# A nanobody against MoaD, one mutant at a time

The nanobody covers a surface of bacterial MoaD, a molybdenum cofactor biosynthesis protein, made of loops and neighbouring stretches of helix and strand, where nonpolar side chains lie beside several arginines. All structures and binding effects here are model predictions, and experiments might show otherwise.

Target: MSVIVRIPTALRKITADQDRVPADGASLSQCIASLETSYPGLKERLCDEAGEIRRFVNVYVNGEDVRFLQGLATPLNDGDEVSIVPAVAGGRTAWP

Starting nanobody: QVQLQESGGGLVQPGGSLRLSCAASGRTSSNDVYSWFRQAPGKEREFVAVALLSVDLIFYADSVQGRFTVSRDDAKNTVYLQMNSLKPEDTAVYYCAIAPEDSPGLEFPYWGQGTQVTVSS

The two are predicted to dock like this:
Amino acid sequence: MSVIVRIPTALRKITADQDRVPADGASLSQCIASLETSYPGLKERLCDEAGEIRRFVNVYVNGEDVRFLQGLATPLNDGDEVSIVPAVAGGRTAWP
Amino acid sequence: QVQLQESGGGLVQPGGSLRLSCAASGRTSSNDVYSWFRQAPGKEREFVAVALLSVDLIFYADSVQGRFTVSRDDAKNTVYLQMNSLKPEDTAVYYCAIAPEDSPGLEFPYWGQGTQVTVSS
């Protein structure tokens, strides 16, 4: 499965200033492994030592928060858009 | 228990700079998440930055991106917010907060008292 991953500003030094990068995988976990292969250091920033998505990082697949799907096991299809964003920035206390 | 103390606020002209400090004491971990929030008069509290500094992962609010920088002095157990190119819109009380590594979800149970930043000509 070939997907596009939207990279937040905080991680763009790792992706050579790209805000969108291609990745491969049948699941979100495979997609993150594909990203780590292309851009070493991404997985340790996205996932904790137990391999879980960090609590202040949100991951969306086509606009749906994967915590309400299957988490890292969420299946991916060709052309899916995966977005990585800070969880706190999505709160109602963010600047308008 | 963790206690936080902010310092470094003050009055500054537009375009100026300030560095805020957040000194942590008590039980802390390198994997604790630090955050800065601010609250202007008559407005809701607003996210400024959140940081997991052990892996150099720092998110900023769009309104401060490129102007504000979070850093840490490991020897002093202190987190800083460097604020450059300040605007009148940045006028607020600034709070630091910590979410301990073992805290459930993204909750910040520990907050400082706040430090006033006033940007005025």

Numbering runs sequentially along each chain, with no antibody scheme. All changes are in the binder, and each mutant is built on and compared with the running best, initially the starting nanobody.

## CDR3 and CDR2

Binder Phe108 has no stable contact with the target. Does F108G leave the target more firmly bound in the model?

Result: No, less firmly. Glycine makes no stable contact either, and the pose shifts. The contacts do not explain the loss; perhaps the ring supports CDR3.

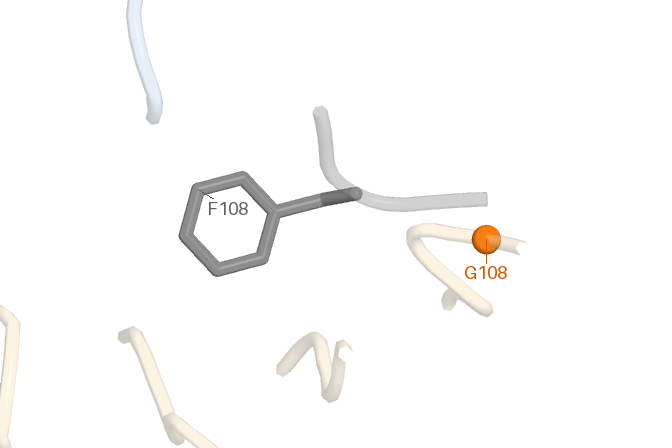
F108G, with the old binder overlaid on the new pose, the old side chain gray, the new orange, and no target residue (otherwise blue) near enough to draw. In every panel, a dashed line is a polar contact in that particular model; some don't hold up in repeat predictions, and the text doesn't count them.

Binder Val50 lies against target Phe56 and Val88, Ile58 grazes target Ala10, and Leu106 meets target Phe56, Ala87 and Val88. Is predicted binding enhanced by V50F+I58W+L106R?

Result: No, diminished. The pose shifts, Phe50 adds target Pro86, and Trp58 still only grazes. Arg106 hydrogen-bonds to target Asn58 and the Arg55 backbone, but nears the like-charged Arg67. No single change can be blamed from this mutant.

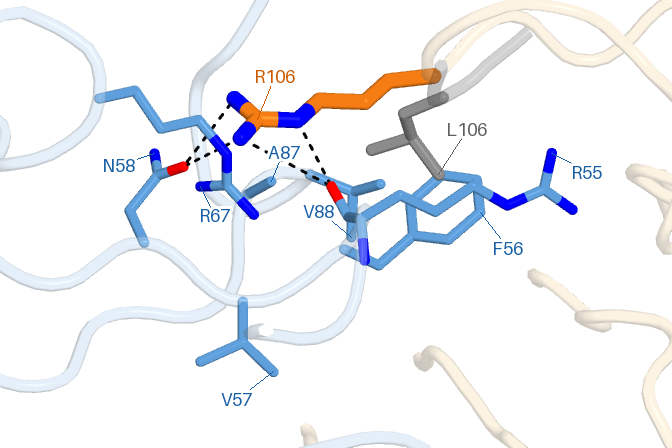
The L106R change among target Arg55, Phe56, Asn58 and Arg67.

Binder Leu106 offers only nonpolar contact to target Phe56, Ala87 and Val88. Is L106R alone predicted to bind more tightly than the running best?

Result: Yes, more tightly, and it is carried forward. In a shifted pose, Arg106 lies along target Arg55, Phe56 and Ala87 and makes the same two hydrogen bonds, which probably outweigh repulsion from target Arg67. The previous loss therefore points to V50F, I58W or both.

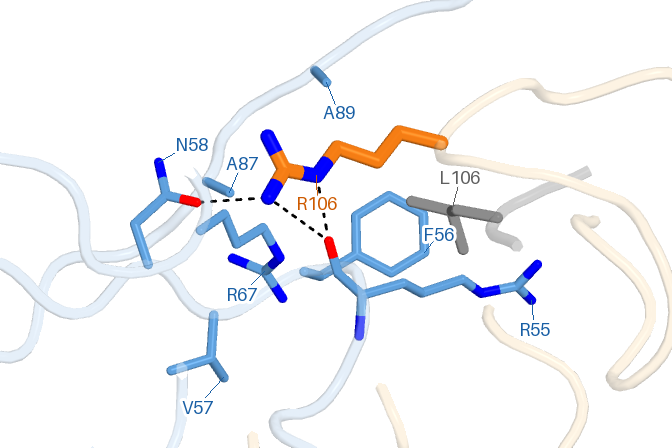
L106R with target Arg55, Phe56, Asn58, Arg67 and Ala87.

Binder Val55 rests on target Arg45 and forms a backbone hydrogen bond with it. What does V55L do to the modelled interaction?

Result: It loosens it. Leucine keeps both contacts and adds target Glu44, but binder Arg106 leaves target Phe56 and Ala87. The longer side chain may nudge the binder out of place.

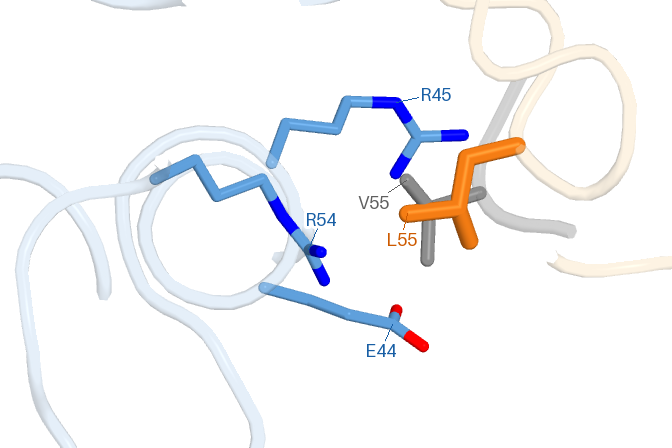
V55L beside target Glu44, Arg45 and Arg54.

## Around target Arg55 and Phe56

Binder Val50 now touches only target Phe56, and Ala99 makes a backbone hydrogen bond to target Arg55. Does V50W+A99S give a firmer predicted hold?

Result: Yes, firmer, and both changes stay. Trp50 spans target Phe56, Pro86 and Ala89 and hydrogen-bonds to the Ala87 backbone. Ser99 adds a second bond to target Arg55 and touches Phe56. Both plausibly help by pairing close fit with a polar group, but their shares are unknown.

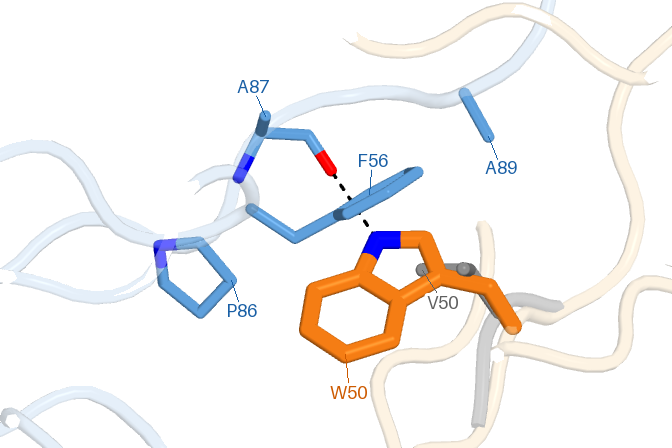
The V50W change with target Phe56, Pro86, Ala87 and Ala89.

Binder Phe59 covers target Pro86, Ala87 and Val88. Does F59M enhance computed binding?

Result: No, it is essentially unaltered, and Phe59 stays. Methionine keeps only target Pro86, suggesting that the ring's other contacts add little.

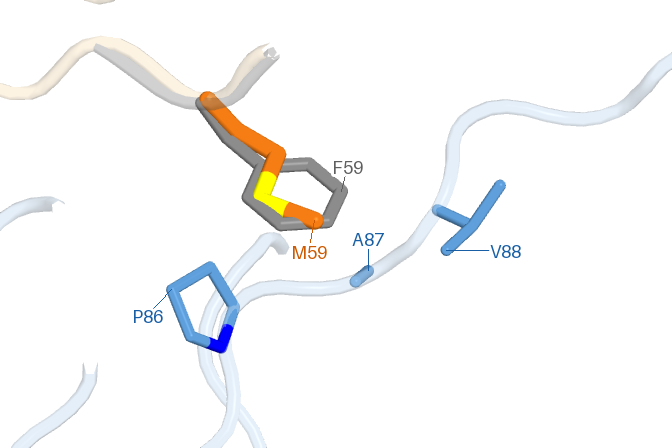
F59M next to target Pro86, Ala87 and Val88.

Binder Trp50 spans target Phe56 and the Pro86–Ala89 stretch, Val55 touches target Glu44 and Arg45, and Arg106 bonds to target Arg55 and Asn58. Is W50M+V55Y+R106S expected to bind more tightly?

Result: No, far less tightly. Met50 loses the bond to target Ala87, and Ser106 keeps the one to Arg55 but loses Asn58. Tyr55 gains a bond to target Arg54, apparently too little compensation, though the changes cannot be judged separately.

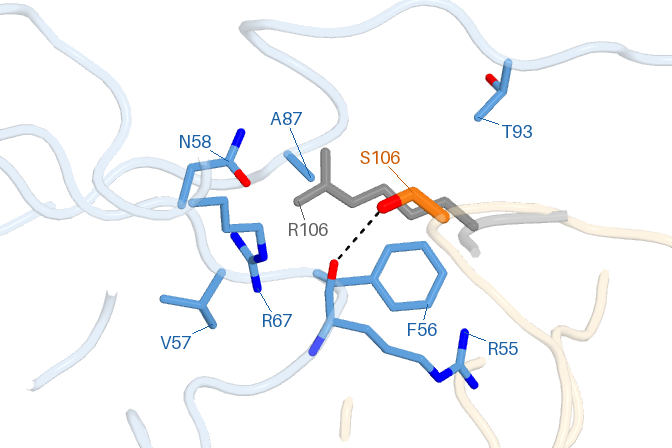
The R106S change near target Arg55, Phe56, Asn58 and Ala87.

Binder Ser99 and Gly105 both hydrogen-bond to target Arg55, while Phe108 now meets target Phe56 and Ala89. How does S99G+G105R+F108W affect the predicted interaction?

Result: It loosens it greatly. Gly99 has no lasting contact, Arg105 keeps the backbone bond, and Trp108 trades target Ala89 for Gly91. Losing the serine's bonds is one plausible cause. A new salt bridge from binder Glu101 to target Arg54 does not rescue the mutant.

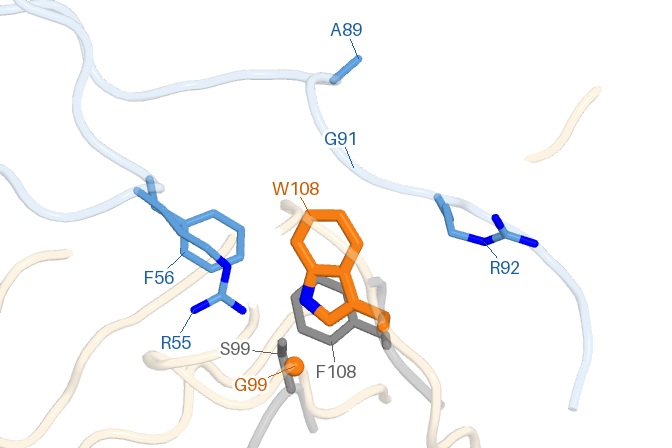
F108W and S99G with target Arg55, Phe56, Ala89 and Gly91.

Binder Arg106 bonds to target Asn58 and the Arg55 backbone, close to the positive Arg67. Would R106M leave the target more firmly bound in the model?

Result: No, less firmly. Methionine lies against target Phe56, Ala87 and Ala89 but makes neither hydrogen bond. Those bonds seem worth more than relief from charge repulsion.

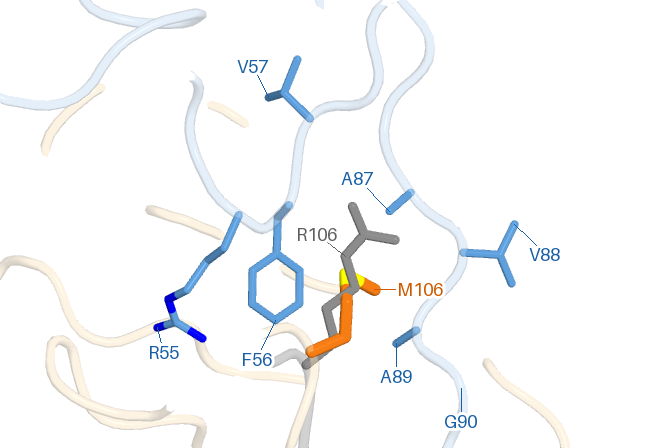
R106M among target Arg55, Phe56, Ala87 and Ala89.

## Across the three CDR loops

Binder Asn31 hydrogen-bonds to target Glu49. Is predicted binding enhanced by N31S?

Result: No, essentially unaltered, so Asn31 stays. Serine only brushes target Glu49, and a salt bridge from binder Asp56 to target Lys13 disappears. These polar contacts may contribute little because water competes for them.

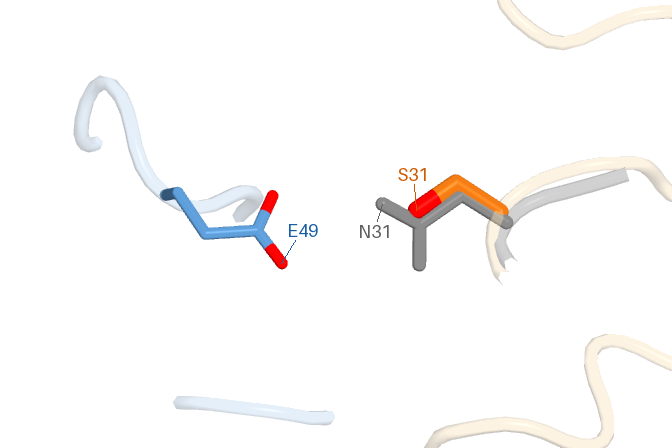
N31S beside target Glu49.

Binder Leu52 rests on target Arg54, whereas Tyr34 and Glu107 have no regular target partner. Does Y34T+L52Y+E107R bind more tightly in the model?

Result: Yes, more tightly, and all three are carried forward. Tyr52 lies against target Arg54 and Phe56 and hydrogen-bonds to the backbone of Arg55 and Phe56. Thr34 makes no stable contact, and Arg107 just reaches target Thr93. The tyrosine is the likeliest contributor, but it is not tested alone.

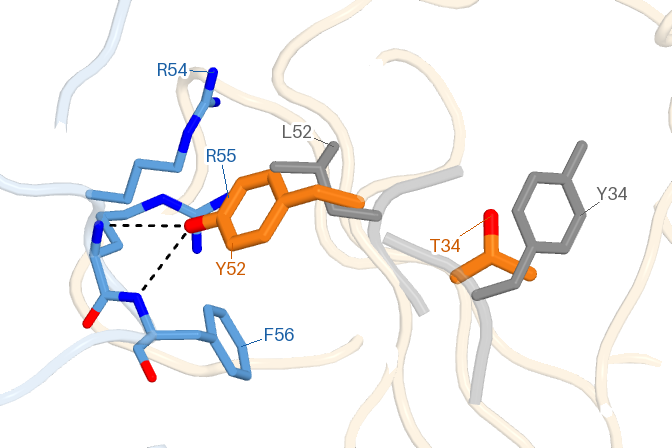
L52Y and Y34T with target Arg54, Arg55 and Phe56.

Binder Arg106 still bonds to target Arg55 and Asn58 and touches Phe56 and Ala87. What does R106N do to the computed interaction?

Result: It loosens it. Asparagine keeps only target Phe56. It is polar but probably too short, so this site appears to need reach as well as hydrogen-bond donors.

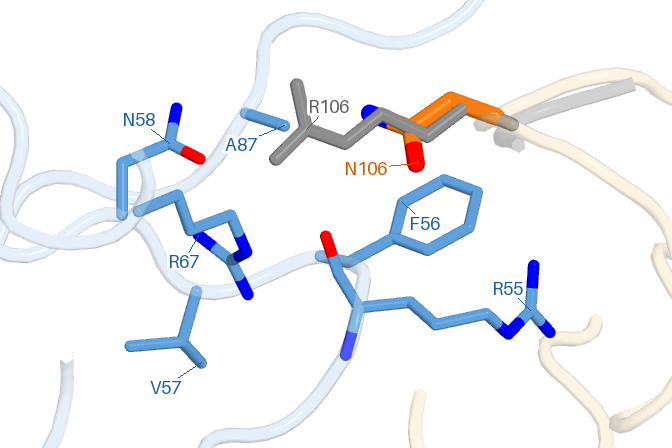
R106N near target Arg55, Phe56, Asn58 and Ala87.

Binder Trp50 touches target Phe56 and Pro86 and bonds to Ala87, Gly105 has a backbone bond to target Arg55, and Arg107 skims target Thr93. Does W50Y+G105D+R107Q give a firmer predicted hold?

Result: No, a less firm one. Tyr50 meets target Phe56, Ala87 and Val88 without the hydrogen bond, Asp105 keeps its backbone bond, and Gln107 loses touch. The missing tryptophan bond may matter, though the other changes could share the blame.

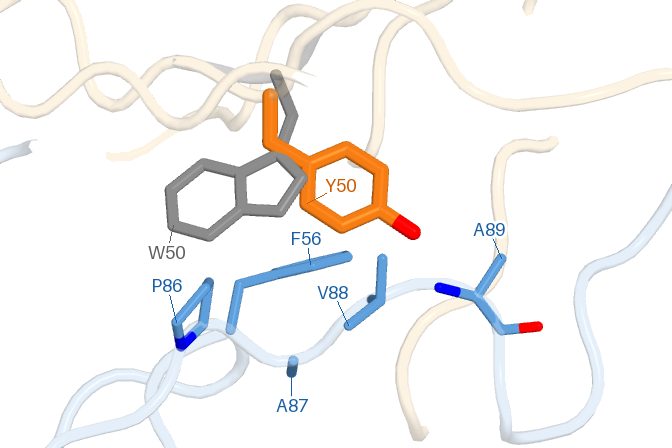
The W50Y change with target Phe56, Pro86, Ala87 and Val88.

## Along the target's helices and loops

Binder Leu57 sits against target Leu11 and Arg45. Does L57F enhance modelled binding?

Result: Yes, it is enhanced, and the change is kept. Phenylalanine retains both partners and adds target Ala10 and Val57. The larger ring probably fills this mostly nonpolar patch more completely.

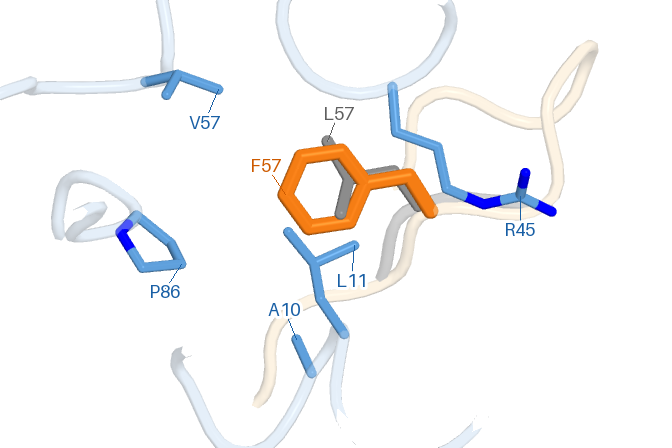
L57F among target Ala10, Leu11, Arg45 and Val57.

Binder Val33 presses against target Phe56. Is V33G predicted to bind more tightly than the running best?

Result: No, far less tightly. Glycine loses target Phe56 and scarcely reaches Arg55. Removing the valine likely leaves a gap beside the ring and may also make CDR1 floppier.

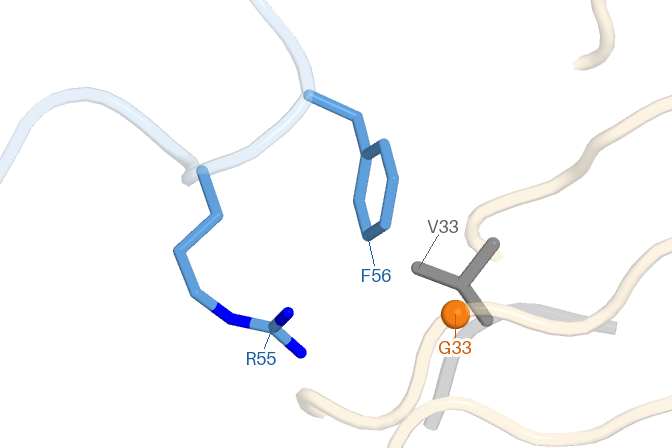
V33G beside target Arg55 and Phe56.

Binder Gly105 makes a backbone hydrogen bond to target Arg55. What does G105N do to the predicted interaction?

Result: Nothing notable; the interaction holds, and Gly105 stays. Asparagine has no persistent target contact, so this bond seems dispensable.

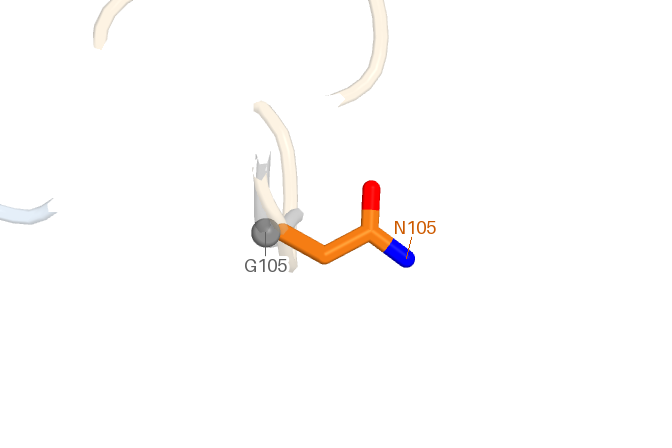
G105N, with no target residue near enough to draw.

## What the target wants

The overall best design carries Y34T+V50W+L52Y+L57F+A99S+L106R+E107R. It is predicted to bind far better than the starting nanobody, with a confidently modelled interface.

Final nanobody: QVQLQESGGGLVQPGGSLRLSCAASGRTSSNDVTSWFRQAPGKEREFVAWAYLSVDFIFYADSVQGRFTVSRDDAKNTVYLQMNSLKPEDTAVYYCAISPEDSPGRRFPYWGQGTQVTVSS

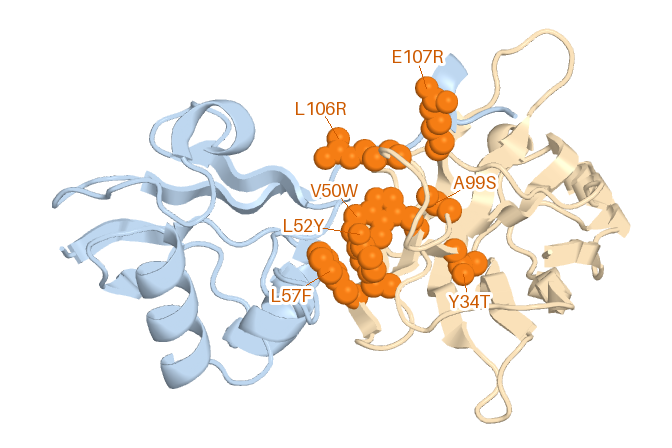
The final complex, with the target pale blue, the binder pale orange and side chains that differ from the start as orange spheres.

The predictions favor surrounding target Phe56 while hydrogen-bonding to Arg55, Asn58 and the nearby backbone. Single changes give the clearest guidance: a nonpolar side chain like valine at binder position 33, an aromatic ring at 57, and a long hydrogen-bond donor at 106, where arginine beats leucine, methionine and asparagine despite target Arg67.

Trp50, Tyr52 and Ser99 in the binder are also favored, each combining packing with hydrogen bonds, although their support comes only from combined changes. Binder positions 31, 59 and 105 tolerate the single substitutions tried.

The predictions argue against glycine at binder positions 33 and 108, leucine in place of Val55, and any trade that gives up the hydrogen bonds of Arg106.